Engineer: The target is a toxin from Deltaproteobacteria, possibly just one domain of it: MEFEWDSEKSRFNKIKHDVSFEEAIAVWENIHMEVRNLAHSEDTEKRSATMGWIGKKLYVVIWTKRKNKIRIISVRRAREREEAIFFKKVQE

The starting binder is a nanobody, numbered sequentially along its chain: QVQLQESGGGLVQPGGSLRLSCAASGFTVSDYAMGWFRQAPGKEREFVAASTTALGNTNYADSVKGRFTISTDNAKNTVYLQMNSLNSGDTAVYYCAASQVTISGRPLPSYFDYWGQGTQVTVSS

Analyst: Every structure here is modeled, and every verdict on binding is a prediction drawn from that model, not a measurement.

Engineer: In the first trial, is T53S expected to increase the binder's affinity for the target?

Analyst: Yes, an increase is expected, so T53S enters the baseline. This CDR2 position makes a backbone hydrogen bond to target R36 with either residue, and binder Y111 gains one to target K89. Serine only drops a methyl group, so the benefit may come from a small shift in fit.

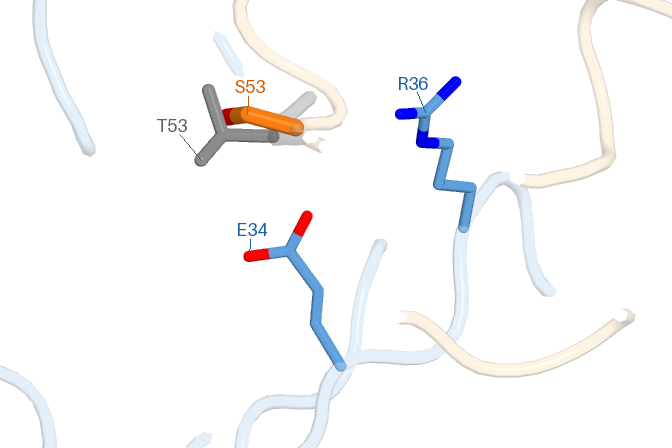
T53S near target E34 and R36, with the old side chain gray, the new one orange and target residues blue. Dashes in these pictures mark polar contacts in a single prediction; some don't hold up in repeat predictions, and the text doesn't count them.

Engineer: Does Y32M lose or gain affinity relative to that baseline?

Analyst: Neither, by the prediction, and Y32 stays. In CDR1, its backbone hydrogen bond to target R36 gives way to a glancing contact from methionine, and binder S104 loses a hydrogen bond to target H32. The contacts don't explain why these losses cost nothing evident.

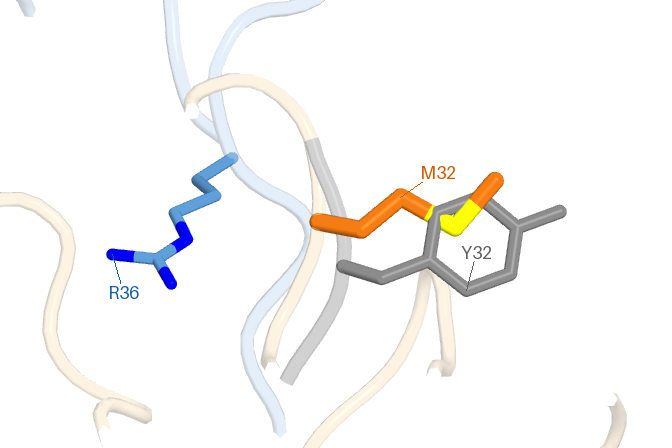
Y32M beside target R36.

Engineer: Would S104G hurt how the binder sticks?

Analyst: Yes, it's predicted to hurt. S104, in CDR3, pairs backbone to backbone with target H32, makes further hydrogen bonds to that residue's backbone and side chain, and packs against it. With glycine, no reliable pose emerges. Losing the hydroxyl and loosening the loop could both contribute.

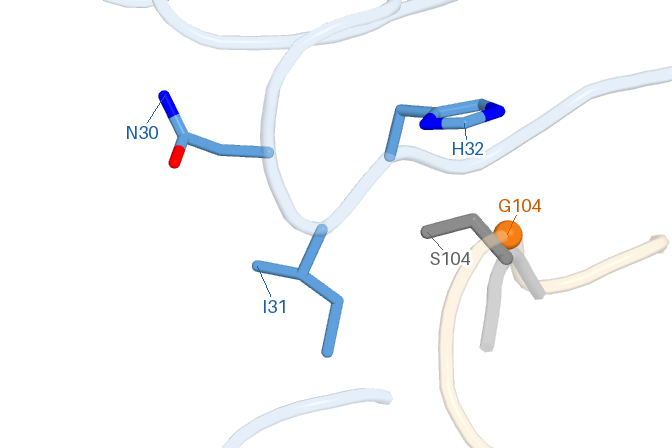
S104G with target N30, I31 and H32.

Engineer: Is S104T expected to raise affinity?

Analyst: No, a large decrease is expected, and the model cannot place the binder with confidence. Threonine keeps a hydroxyl but adds a methyl, which may leave it unable to take up serine's position against target H32.

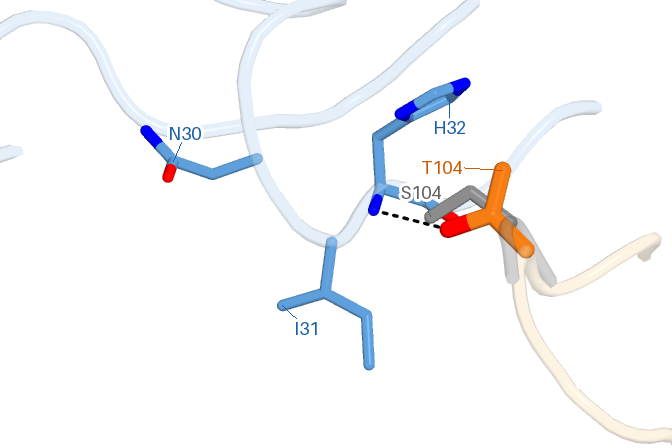
S104T with target N30, I31 and H32.

Engineer: Does T52L gain or lose affinity?

Analyst: It loses predicted affinity. T52 in CDR2 makes a backbone hydrogen bond to target R36, whereas leucine only grazes target E34. Binder S51 also loses its bond to R36, and binder L55 leaves target W63 and K65 while picking up M1. The substitution seems to displace its neighbors in the loop.

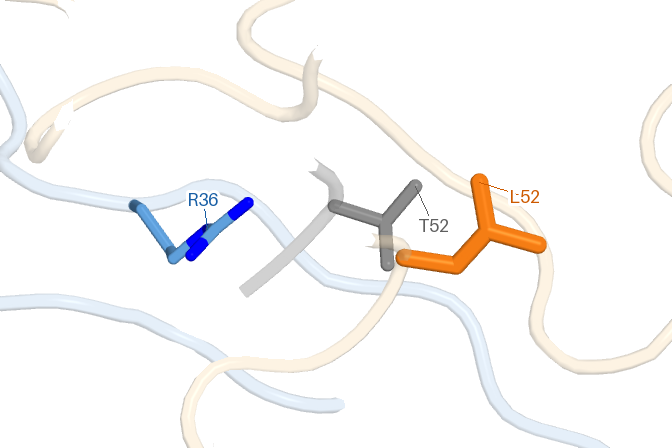
T52L beside target R36.

Engineer: Would S104Q weaken binding?

Analyst: Yes, severely, according to the prediction, and the pose becomes uncertain. Glutamine can form hydrogen bonds, but its polar end lies much farther from the backbone, probably too far to reproduce serine's close fit with target H32.

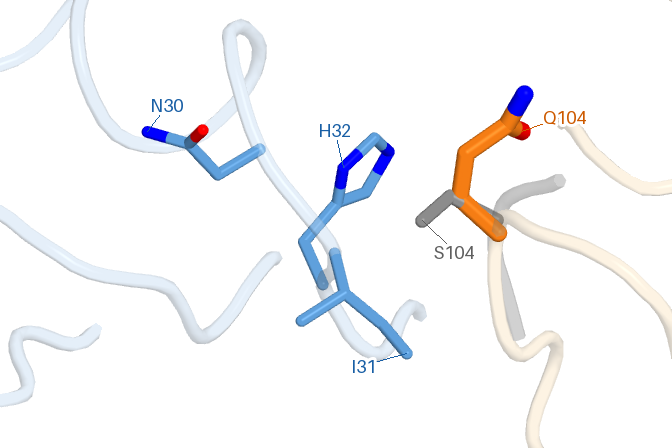
S104Q with target N30, I31 and H32.

Engineer: Should we expect higher affinity from T52S?

Analyst: No, a decrease is expected. Like leucine, serine gives up the bond to target R36 and merely brushes E34. Backbone hydrogen bonds from binder S51 to R36 and from binder A54 to E34 also go. A hydroxyl alone apparently cannot hold this loop as threonine does.

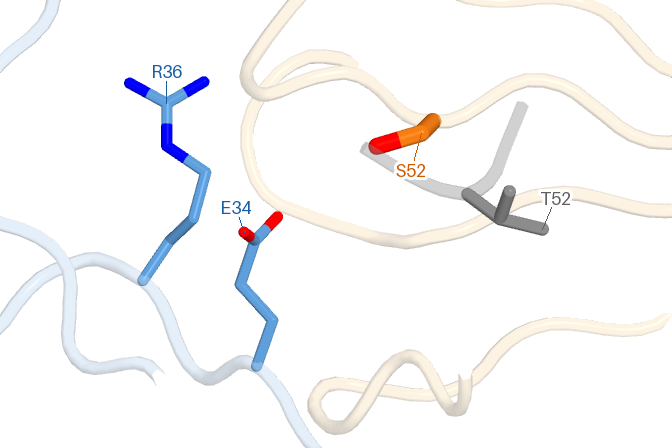
T52S near target E34 and R36.

Engineer: Which way does affinity go with T52N/T102F?

Analyst: It's predicted to rise, and the pair joins T53S in the baseline. In CDR3, F102 keeps threonine's backbone pairing with target E34 and adds packing on E34 and R36. An aromatic ring suits the long side chains of these strand residues. N52 has no steady target contact.

Elsewhere, binder S30 and A54 gain backbone hydrogen bonds to R36, and L55 reaches target M1. Binder S51 loses its bond to R36, and V101 comes off target V35. The ring is a plausible contributor, but neither mutation is tried alone, so neither gets the credit.

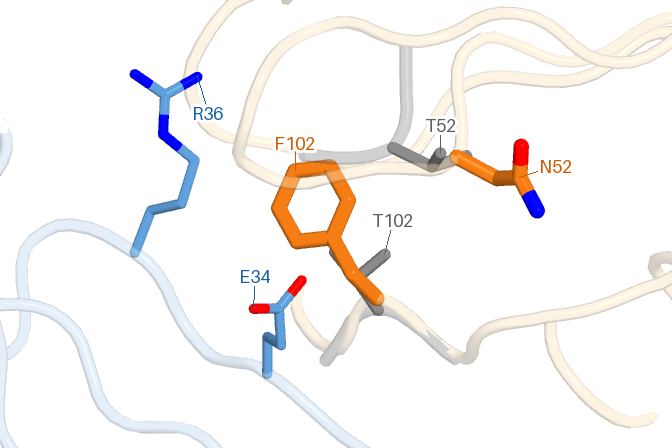
T52N/T102F with target E34 and R36.

Engineer: Would L55T hurt binding?

Analyst: Yes, it's predicted to hurt a great deal. L55 in CDR2 packs against target M1, W63, K65 and I70, a largely greasy patch once lysine's carbon chain is included. The shorter, more polar threonine only skims R36, and binder A54 loses its backbone bonds to target E34 and R36. Leucine probably anchors this part of the loop.

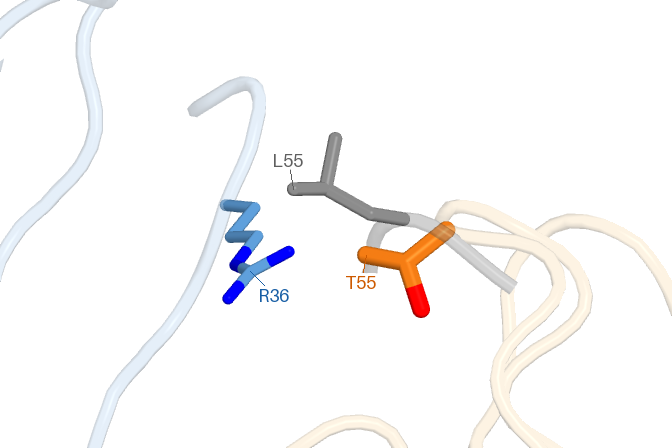
L55T near target R36, with the old binder laid onto the new pose.

Engineer: Is I103L expected to increase affinity?

Analyst: No, a large decrease is expected. I103 in CDR3 packs on target I31, M33 and K89, while leucine keeps only M33. The two are equally large and similarly hydrophobic, so the site appears to select for shape, with isoleucine branching closer to the backbone.

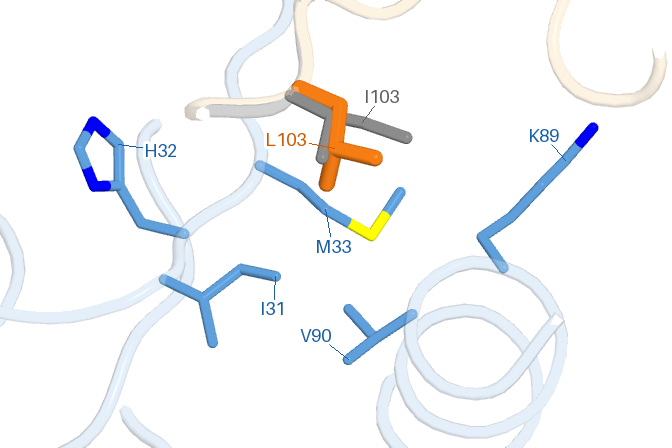
I103L among target I31, H32, M33, K89 and V90.

Engineer: Does S110N lose or gain affinity?

Analyst: It loses heavily in the prediction. S110 in CDR3 makes a backbone hydrogen bond to K89 in the target's helix. Asparagine hardly touches that lysine, and binder I103 loses its packing there too. The larger side chain may shift the loop away from the helix.

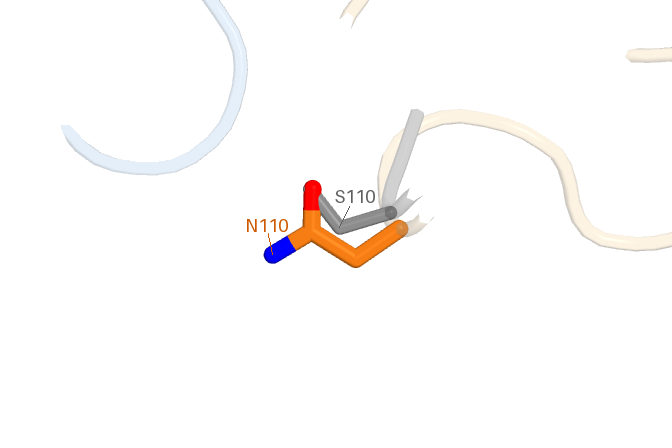
S110N, with the old binder laid onto the new pose and no target residue close enough to draw.

Engineer: Would F102V/Y111V hurt how the binder sticks?

Analyst: Yes, it's predicted to hurt badly, leaving no dependable pose. Valines replace both the ring lying on target E34 and R36 and a CDR3 tyrosine that, in this baseline, only lightly touches target I31, K89 and V90. Lost aromatic surface is a plausible cause, but the two effects can't be separated.

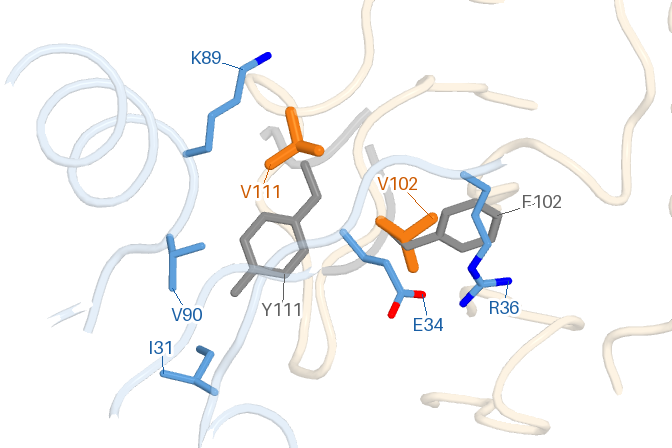
F102V/Y111V with target I31, E34, R36, K89 and V90.

Engineer: Is D31E expected to improve affinity?

Analyst: No, a decrease is expected. D31 in CDR1 hydrogen bonds to and packs on target N37, while glutamate finds no lasting contact. Binder S30 loses its backbone bond to target R36, and A54 its bonds to E34 and R36, although L55 gains packing on R36. The charge is unchanged, so the extra length is the likely problem.

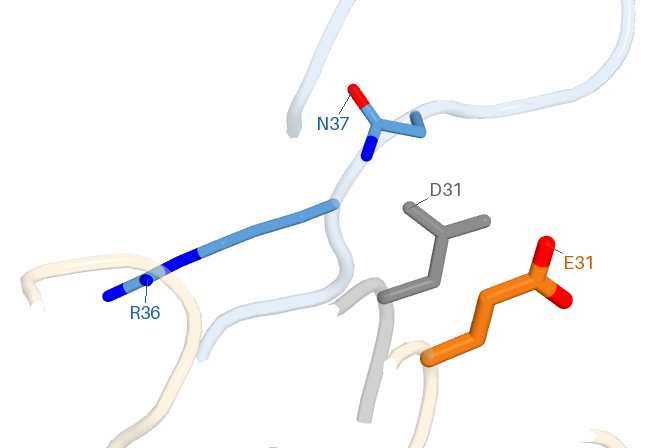
D31E near target R36 and N37.

Engineer: Does Q100V/F102K gain or lose affinity?

Analyst: A large loss is predicted, with no trustworthy pose. Q100 in CDR3 only grazes target E34 and V35, whereas F102 packs on E34 and R36. Lysine might pair with the glutamate, but it removes the ring and puts a positive charge near the arginine. Valine could also disturb the loop, so the cause remains open.

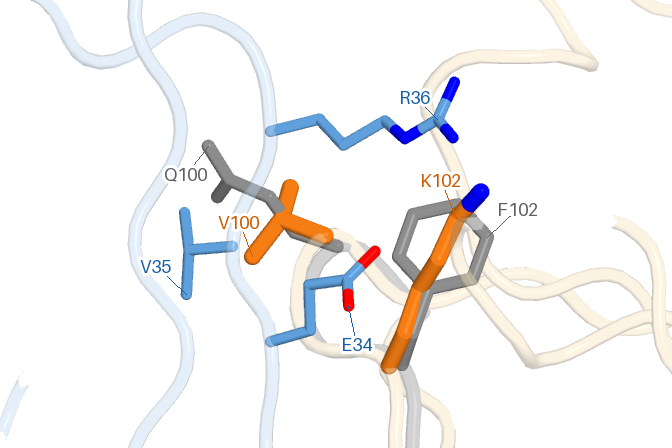
Q100V/F102K with target E34, V35 and R36.

Engineer: Would S30V weaken binding?

Analyst: Yes, it's predicted to. Serine's backbone hydrogen bond from CDR1 to target R36 disappears, and valine makes no stable contact. Binder A54 loses its bonds to target E34 and R36 and its packing on W63. New hydrogen bonds from binder N52 to R36 and from A54 to target K65 apparently don't compensate. A change in CDR1 seems able to reseat CDR2.

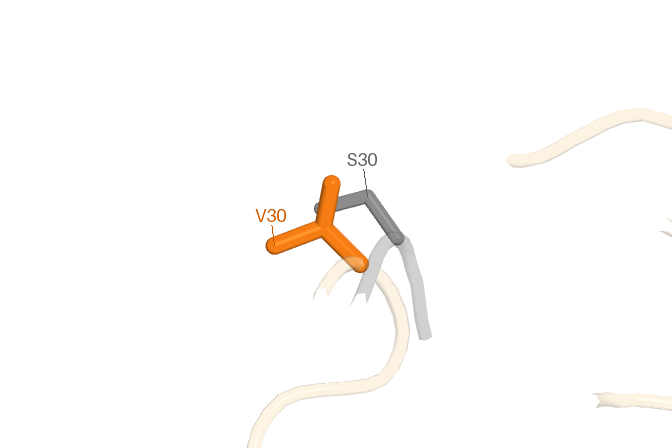
S30V, with no target residue close enough to draw.

Engineer: Is N52I expected to increase affinity?

Analyst: Yes, an increase is expected, and I52 goes into the baseline. Neither residue touches the target steadily, and binder L55 even loses target M1, so the contacts don't explain it. Isoleucine, like threonine, branches close to the backbone and might support the loop's shape. That is tentative, since leucine and serine were tried in a different baseline and asparagine was accepted without such a branch.

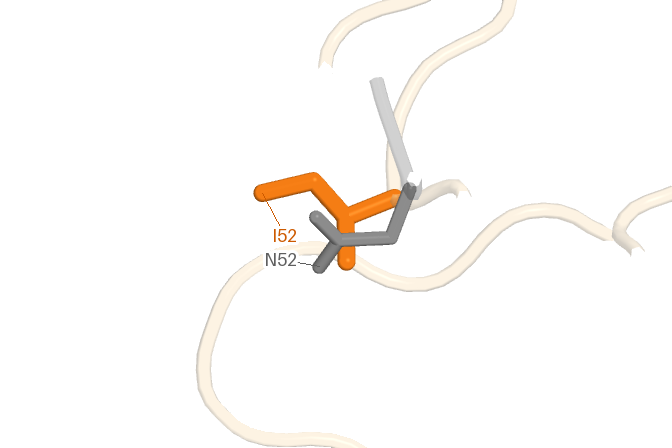
N52I, with no target residue close enough to draw.

Engineer: Does S104A lose or gain affinity?

Analyst: It loses a great deal of predicted affinity. Alanine preserves the backbone pairing and the packing with target H32, but the hydroxyl's hydrogen bonds are gone. Together with the glycine, threonine and glutamine results, this suggests the site needs both a hydroxyl and serine's compact shape.

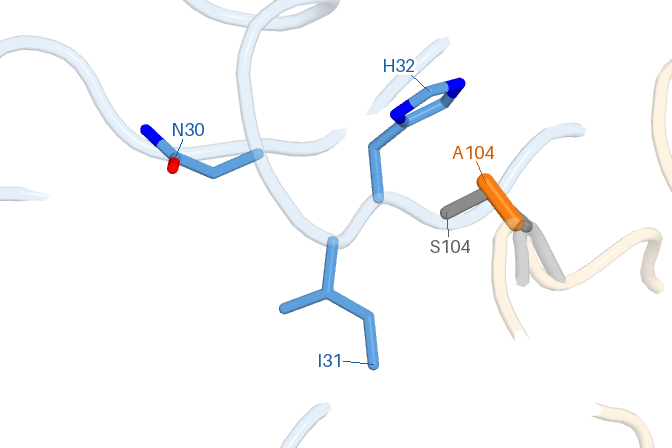
S104A with target N30, I31 and H32.

Engineer: Would I103D/S104T hurt binding?

Analyst: Yes, it's predicted to hurt greatly, and the model settles on no convincing pose. I103 now packs on target I31, M33, K89 and V90, mostly nonpolar surroundings that should suit aspartate poorly despite the lysine. S104T was already very damaging alone in an earlier baseline, so aspartate's own share is unknown.

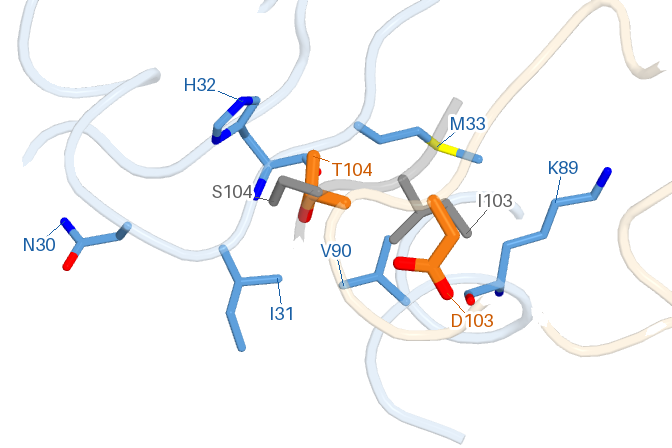
I103D/S104T with target N30, I31, H32, M33, K89 and V90.

Engineer: Which design comes out best overall?

Analyst: The one carrying T52I/T53S/T102F relative to the start. It is predicted to bind far better than the starting nanobody, with a confidently modeled interface: QVQLQESGGGLVQPGGSLRLSCAASGFTVSDYAMGWFRQAPGKEREFVAASISALGNTNYADSVKGRFTISTDNAKNTVYLQMNSLNSGDTAVYYCAASQVFISGRPLPSYFDYWGQGTQVTVSS

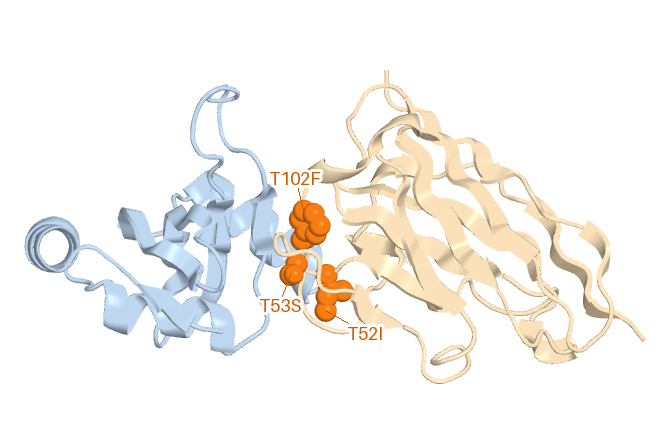
The whole final complex, with the target pale blue, the binder pale orange and side chains that differ from the start shown as orange spheres.

Engineer: What does this target want from a binder?

Analyst: The predictions favor a CDR3 that pairs its backbone with target H32 and E34 and fits side chains closely around them. That means serine at binder 104 for hydrogen bonds to H32, and isoleucine at 103 against target I31, M33, K89 and V90. Phenylalanine at 102 covers E34 and R36, though its support comes only from paired mutations. Binder V101 packs on M33, while Y111 and D113 hold target K89 through a backbone hydrogen bond and a salt bridge.

In CDR2, they favor hydrophobic L55 on target W63, K65 and I70, with A54 bonding to E34 and R36. Serine at 53 and isoleucine at 52 are preferred, probably for indirect reasons. In CDR1, the short polar residues S30 and D31 suit target R36 and N37.

They argue against replacing binder S104, putting a short polar residue at 55, or enlarging 30, 31 or 110 in the ways tried. Even conservative swaps call for care, since I103L, S104T and D31E preserve the general chemistry and all lower predicted affinity.